The target is a bacterial four helix bundle protein.

Target sequence: MMITQNANVKSQNMNLNPKTDLRYRSYLFSIEVIKFINTLPDKKVYWVIVDQLLRCATSIGANIVEAKSASSRKDFIKFYEIALKSANETKYWLALLRDATEADKSRIAVLLNEVEEISKMLGSSVITLKNKKF

Starting binder sequence: MSLKEKVKKALDILEEILESGIMDDSGFSEEEKEALKILIKFLKKNKDYKEAFKIALFIKKILKFEEPNNPKKQKKFKKALKEI

In silico complex, binder last:
């Protein structure tokens, strides 16, 4: 009878809260992108888009994690800027799926909203860090 | 060890952690574990080894969010991650 306790552990730590841990939020986003990709038809037009979407969506979180290992503020900002670039690429590929294919537009809208929120958090952090000297 | 070999080692370790049952009593759902396995298989095809390694380290950090609860499994988990 341990299943309920295990499920509850997932959200109890401050570092596991999506609203306060950008690493965890970017992980959840990556999982949702993969789940969405798995719903797409096995057609040639989807192959190229899926490859690019998976790469750029997961690169958001990868660069956030690398920022946590940065030894300087400048390197931290650099990794966040790369993550932001990856988020913009992700928006492009999601929009292409929405506009050019029969992919589920409501699922895409949810993903676009989430990557936009992640982008805002990254941008805010970069602005704050660049201005912190004063 | 070459970056290609580091990536291969890291991905093999991460895949084994997800396939071996070590994470069965973690906070990850079966759907989440399956998504991570898909990502690992995708990364094995990625010839950009610097990028692949960054994403592999991302997966390593994600697994730490929901460590196994069983002490024996937790010890195996931590030992395996140290090899990455």
């Amino acid at each position: 009878m341990m299943i309920t306790q295990n499920a509850n552990v997932k959200s109890q730590n401050m570092n596991l809260n999506p609203k306060t841990d950008l690493r965890y939020r970017s992980y959840l986003f990556s999982i949702e992108v993969i789940k969405f990709i798995n719903t797409l038809p096995d057609k040639k037009v989807y192959w190229v888009i899926v490859d690019q979407l998976l790469r750029c969506a997961t690169s958001i979180g990868a660069n956030i994690v690398e920022a946590k290992s940065a030894s300087s503020r400048k390197d931290f900002i650099k990794f966040y800027e790369i993550a932001l670039k990856s988020a913009n690429e992700t928006k492009y590929w999601l929009a292409l799926l929405r506009d050019a294919t029969e992919a589920d537009k409501s699922r895409i809208a949810v993903l676009l909203n989430e990557v936009e929120e992640i982008s805002k958090m990254l941008g805010s952090s970069v602005i704050t860090l660049k201005n912190k000297k004063f | 060890m070459s970056l290609k070999e580091k990536v291969k080692k890291a991905l093999d370790i991460l895949e084994e952690i997800l396939e071996s049952g070590i994470m069965d009593d973690s906070g990850f759902s079966e759907e989440e574990k399956e998504a991570l396995k898909i990502l690992i298989k995708f990364l094995k095809k990625n010839k950009d080894y610097k990028e692949a390694f960054k994403i592999a380290l991302f997966i390593k950090k994600i697994l730490k969010f929901e460590e196994p609860n069983n002490p024996k499994k937790q010890k195996k988990f931590k030992k395996a991650l140290k090899e990455i």

All structures and changes in binding described here are computational predictions, and none has been confirmed by measurement.

The first design, Gly27Glu+Phe58Leu, is predicted to bind more weakly than the starting binder. Originally, the binder's loop residue Gly27 only grazes target Lys10, while Phe58, in its third helix, rests against target Tyr27, Gly61, Ala62 and Val65. Leucine may cover this patch less fully than an aromatic ring, but the mutant cannot be placed reliably on the target, and neither mutation can be blamed alone. The starting design is retained.

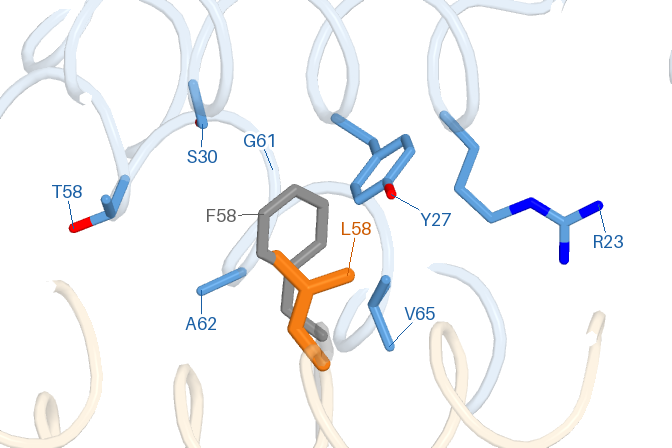
Phe58Leu is shown with the old side chain in gray, the new one in orange, and target residues including Tyr27, Ala62 and Val65 in blue. Dashes in these pictures mark polar contacts in a single prediction; the text counts only contacts that most of the models share.

Phe28Ile+Lys61Asp is predicted to bind far more tightly. At binder loop position 28, isoleucine keeps little of phenylalanine's contact with target Tyr27. In the third helix, Asp61 lies against target Val65 as the lysine did, and adds packing and a salt bridge with target Arg23. Reversing a positive charge near an arginine plausibly explains the gain, although the two mutations are not separated. Both are carried forward.

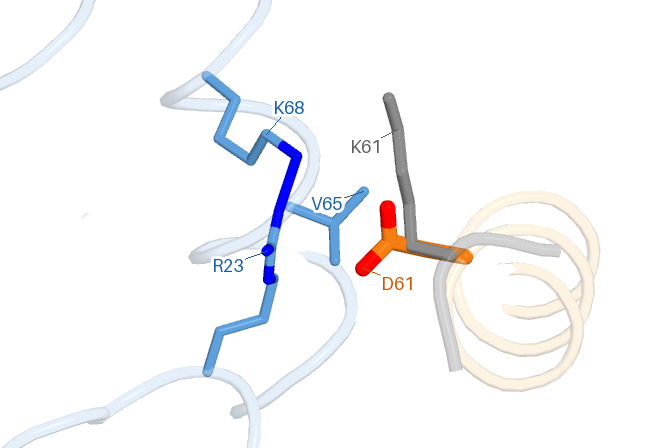
Lys61Asp is shown beside target Arg23, Val65 and Lys68.

Phe42Asn+Ile62Met is expected to be a much weaker binder than the best design so far. Phe42, in the binder's second helix, lies across target Asp51, Leu54 and Arg55, whereas asparagine offers only a hydrogen bond to Asp51. Binder Met62 preserves isoleucine's contact with target Tyr27, and binder Glu32 gains one with target Ile31. The lost aromatic surface therefore seems the likelier cause, and the pair is dropped.

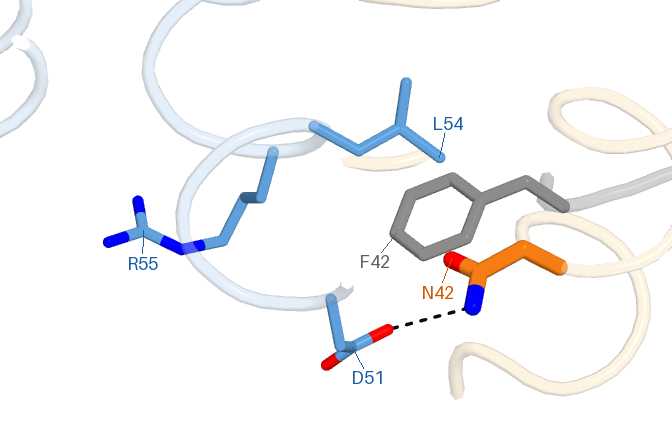
Phe42Asn is shown with target Asp51, Leu54 and Arg55.

Glu66Leu is predicted to be helpful and joins the best design so far. In the loop after the binder's third helix, glutamate only brushes target Tyr24, and leucine makes similarly faint contact with target Leu16 and Tyr27. The binder shifts, bringing its Glu32 against target Ile31 and taking its Phe65 off target Tyr24. A nonpolar side chain may suit these neighbours better, but such light contacts do not fully explain the gain.

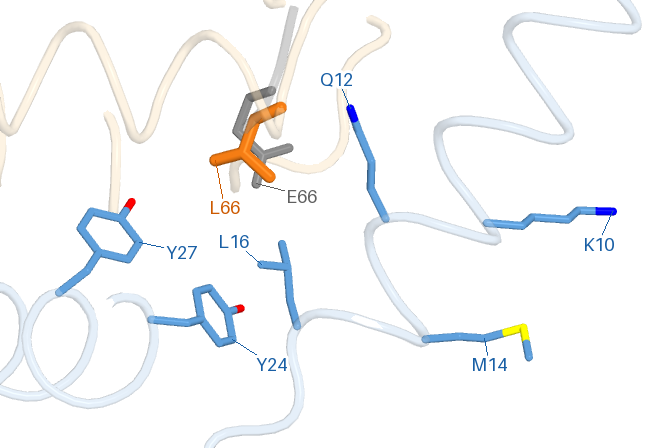
Glu66Leu is shown among target residues including Lys10, Leu16, Tyr24 and Tyr27.

Phe42Ile+Asn69Thr is predicted to destabilize the complex greatly and is set aside. Binder Ile42 still reaches target Leu54 but gives up Asp51 and Arg55. In the binder's loop, Thr69 exchanges asparagine's hydrogen bond to target Asn6 for a marginal contact with Gln12. Binder Glu32 also loses its hydrogen bond and packing with target Tyr27, although binder Asp61 gains packing against target Arg23. The result again suggests that position 42 needs a broad side chain, but either mutation could contribute.

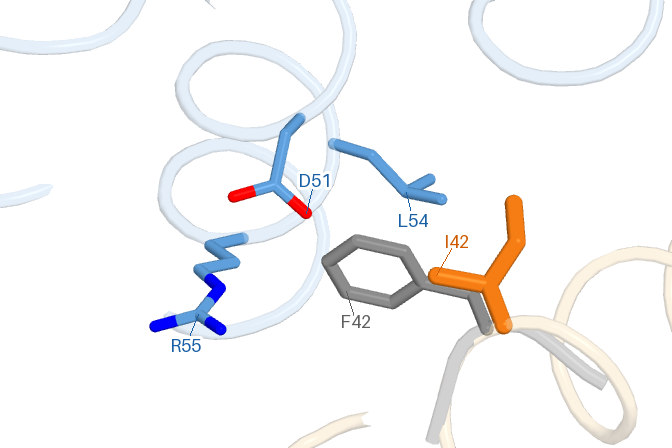
Phe42Ile appears against target Asp51, Leu54 and Arg55.

With Leu39Phe, the design is predicted to bind far worse, so leucine stays. Either side chain at this second-helix position contacts target Ile34, Leu54 and Thr58. The losses appear nearby: binder Glu32 no longer rests on target Tyr27 and Ile31, and binder Ala35 also leaves that isoleucine. The ring is probably too bulky for the site and props the neighbouring part of the helix away from the target.

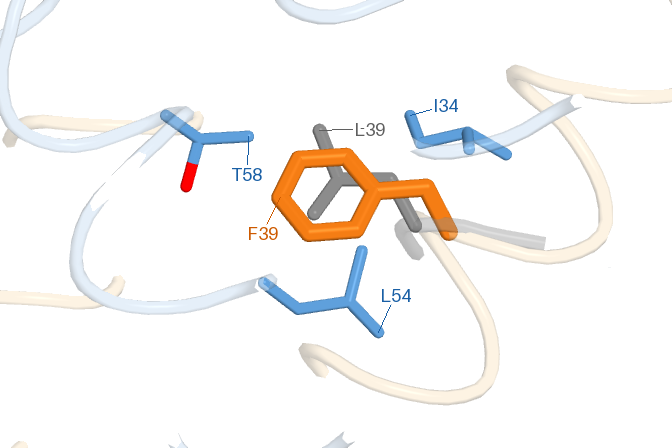
Leu39Phe is shown with target Ile34, Leu54 and Thr58.

Leu39Gln is predicted to be very harmful and is not kept. Glutamine maintains contact with target Ile34 and Thr58 but loses Leu54, and binder Phe42 parts from target Arg55. Since glutamine is close to leucine in size, polarity is the likely difficulty: an amide gives up favorable interactions with water on entering a largely hydrophobic site. Both size and chemistry thus appear to matter here.

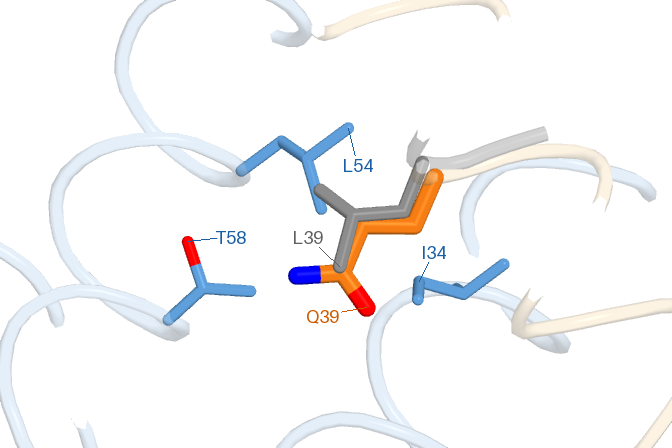
Leu39Gln appears beside target Ile34, Leu54 and Thr58.

Glu67Leu is predicted to be harmless, with no clear benefit. This binder loop residue only skims target Val9 and Gln12 as glutamate, and Gln12 as leucine. Added hydrophobicity presumably achieves little where there is so little surface to bury. The best design so far keeps Glu67.

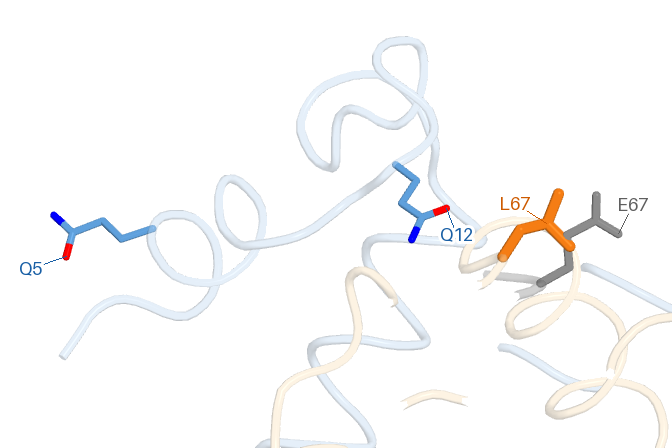
Glu67Leu is shown with target Gln5 and Gln12.

The Lys54Tyr design is expected to be a weaker binder. From the binder's third helix, Lys54 hydrogen bonds to target Asn63 and lies along target Glu66, forming a salt bridge with it. Tyrosine preserves the packing but neither polar interaction, and the hydrogen bond from binder Glu32 to target Tyr27 also disappears. A neutral ring seems a poor substitute for a flexible, positive side chain beside a carboxylate, and lysine is retained.

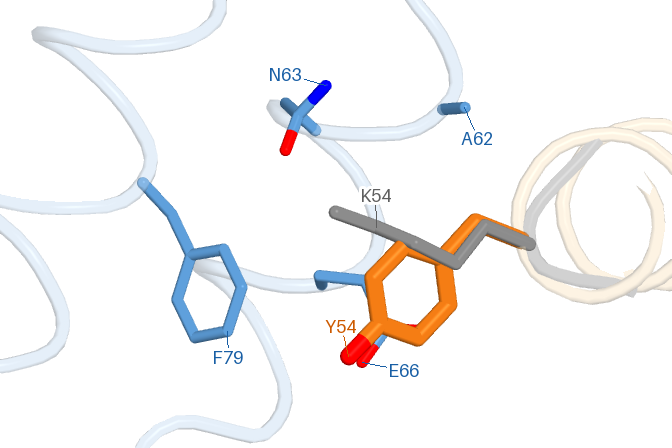
Lys54Tyr is shown with target Ala62, Asn63, Glu66 and Phe79.

Phe65Asp is predicted to stabilize the complex. At the end of the binder's third helix, phenylalanine leans on target Leu16 and Arg23. Aspartate sits against target Asn15 and Leu16 and forms a salt bridge with Arg23. Nearby, binder Asp61 gains a backbone hydrogen bond with target Arg23 and a salt bridge with target Lys68, while binder Ile62 reaches target Tyr24. This basic region apparently favors a small complementary charge over a large ring. The mutation is carried forward.

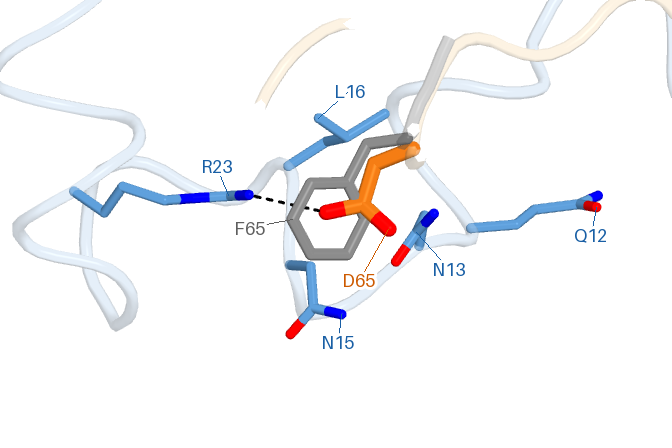
Phe65Asp is shown among target residues including Asn15, Leu16 and Arg23.

Ile55Gln+Phe58Ile is predicted to bind far more weakly and is discarded. Before the change, binder Ile55 contacts target Thr58, and binder Phe58 spans target Tyr27, Gly61, Ala62 and Val65. No dependable arrangement emerges for the mutant complex, so its contacts are unknown. Removing hydrophobic surface from adjacent turns of the third helix could account for the loss, though each mutation's share is unresolved.

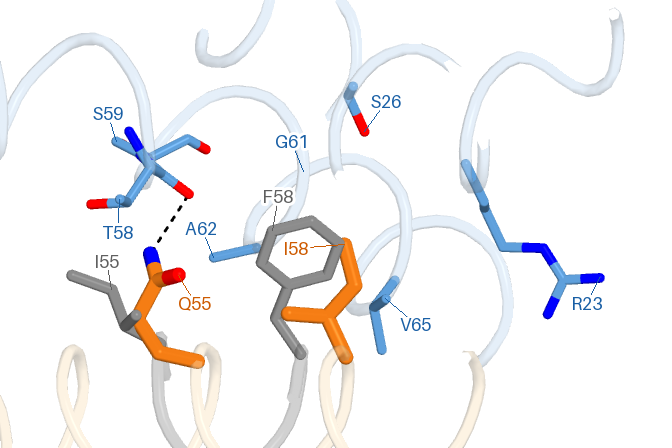
Ile55Gln+Phe58Ile is shown with target residues including Thr58, Gly61, Ala62 and Val65.

Gly27Ala is predicted to leave binding about the same. In the best design so far, this binder loop position makes a backbone hydrogen bond to target Lys10. Alanine preserves the bond and adds packing against the same lysine. An interaction made through the backbone can plausibly tolerate an extra methyl group without profiting much from it. Glycine remains in place.

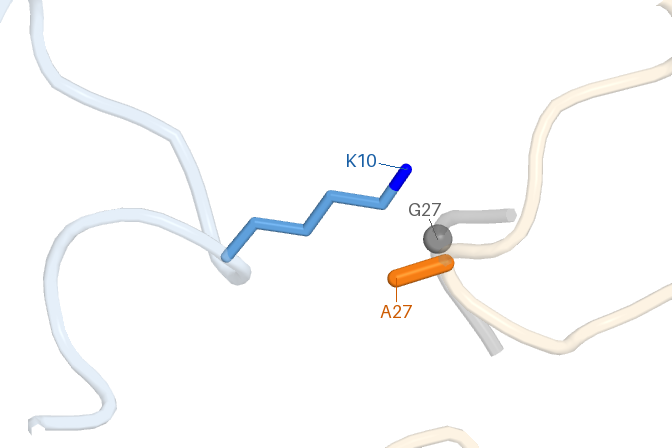
Gly27Ala is shown next to target Lys10.

Phe58Ala is predicted to be harmful and is not adopted. Alanine still touches target Ala62 and Val65 but cannot reach Tyr27 or Gly61, and a new contact between binder Lys54 and target Ala62 evidently does not compensate. Because this mutation stands alone, it supports a role for the ring that the paired mutations could only suggest. The target's small glycine and alanine probably leave a hollow that phenylalanine fills well.

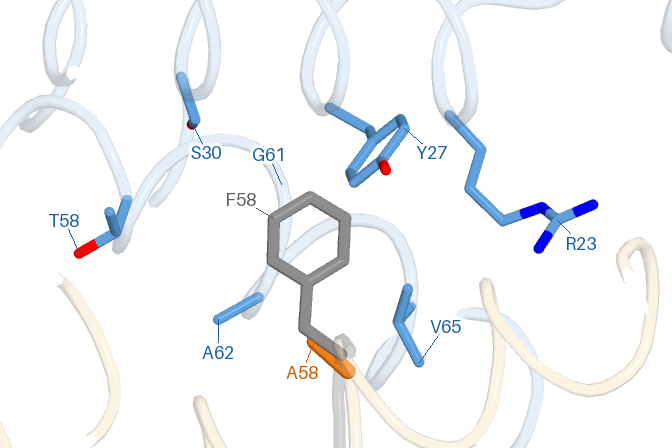
Phe58Ala appears with target residues including Tyr27, Gly61, Ala62 and Val65.

The Phe42Trp design is expected to bind about as well as the best design so far, which keeps phenylalanine. Tryptophan covers the same target residues, Asp51, Leu54 and Arg55, and adds a hydrogen bond to Asp51. Set beside the designs containing asparagine or isoleucine here, this suggests that broad aromatic packing is what counts, while a hydrogen bond to the aspartate adds little.

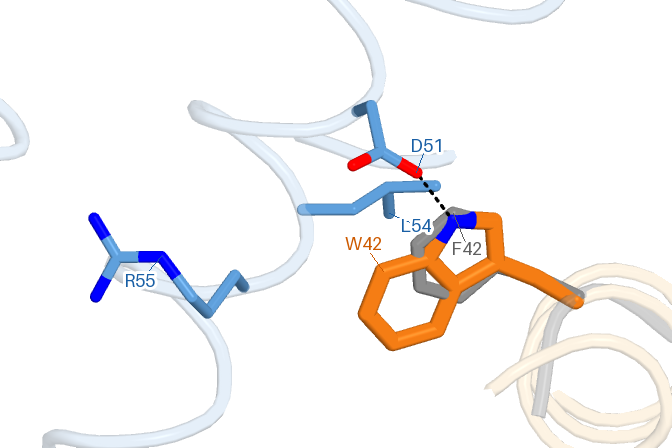
Phe42Trp is shown beside target Asp51, Leu54 and Arg55.

Asp61Lys+Asp65Ala is predicted to bind worse, so both aspartates stay. The pair removes the salt bridges to target Arg23 and Lys68. Binder Lys61 hydrogen bonds to the backbone of target Gln12 and contacts Met14 and Val65, but places a positive charge close to Arg23. Binder Ala65 scarcely reaches target Met14 and Leu16. Elsewhere, binder Ile62 trades target Arg23 and Tyr24 for Met14, and binder Glu51 gains a hydrogen bond to target Ser59. The new contacts seem insufficient to replace the lost charge complementarity.

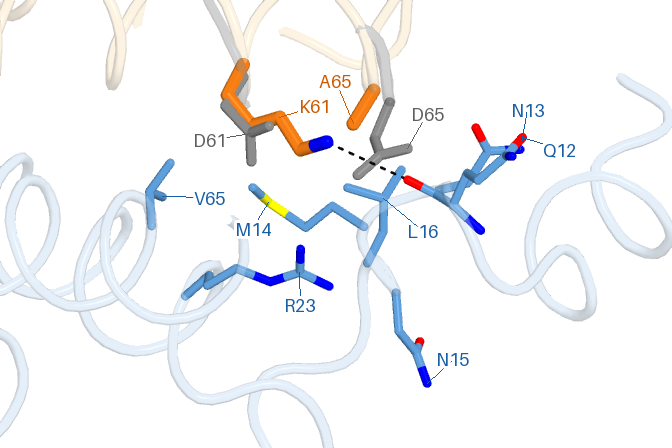
Asp61Lys+Asp65Ala is shown among target residues including Gln12, Met14, Leu16, Arg23 and Val65.

Lys54Arg+Ile55Ala is predicted to be harmless but offers no advantage and is not carried forward. Binder Arg54 keeps the salt bridge and packing with target Glu66, loses the hydrogen bond to Asn63, and gains contact with Ala62. Binder Ala55 gives up target Thr58 and only grazes Ala62. Unless the two effects cancel, positive charge appears to be the main requirement at position 54, and bulk at position 55 is dispensable.

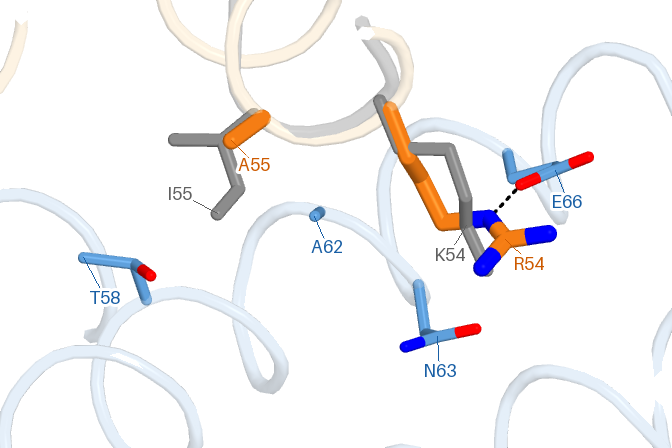
Lys54Arg+Ile55Ala is shown with target Thr58, Ala62, Asn63 and Glu66.

The best design overall carries Phe28Ile+Lys61Asp+Phe65Asp+Glu66Leu. It is predicted to bind far more tightly than the starting design, and its interface is modelled with confidence.

Final binder sequence: MSLKEKVKKALDILEEILESGIMDDSGISEEEKEALKILIKFLKKNKDYKEAFKIALFIKDILKDLEPNNPKKQKKFKKALKEI

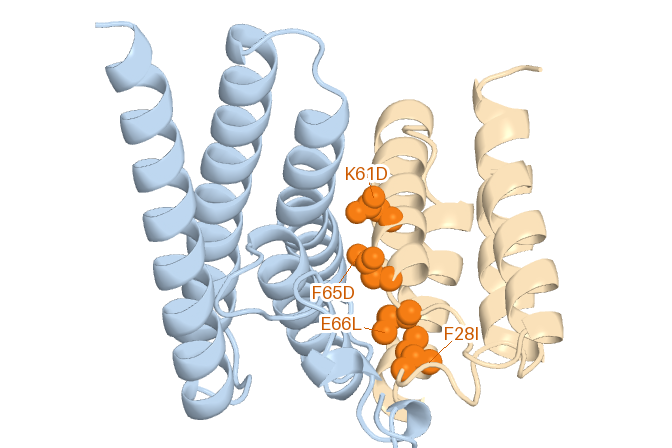
The whole final complex is shown with the target in pale blue, the binder in pale orange, and the side chains that differ from the start as orange spheres.

For this target, the predictions favor a hydrophobic centre, supplied by the binder's second and third helices and flanked by complementary charges. Binder position 39 prefers a nonpolar side chain of leucine's size against target Ile34, Leu54 and Thr58. Position 42 suits phenylalanine or tryptophan across target Asp51, Leu54 and Arg55, and position 58 suits phenylalanine over target Tyr27, Gly61, Ala62 and Val65. Binder Ala35, Leu36, Ile38 and Ile62 extend this surface in the model, although none is varied alone.

Around the centre, the predictions favor aspartates at binder positions 61 and 65, facing the basic patch of target Arg23 and Lys68, with leucine rather than glutamate at position 66. Position 54 suits lysine, or probably arginine, opposite target Glu66. Binder Glu31, Glu32 and Glu51 form further modelled salt bridges with target Lys35, Lys10 and Arg55, respectively. The changes to avoid, by the same predictions, are extra bulk or polarity at binder position 39, smaller nonaromatic residues at 42 and 58, loss of the positive charge at 54, and replacement of the acidic pair near target Arg23 with basic and neutral side chains.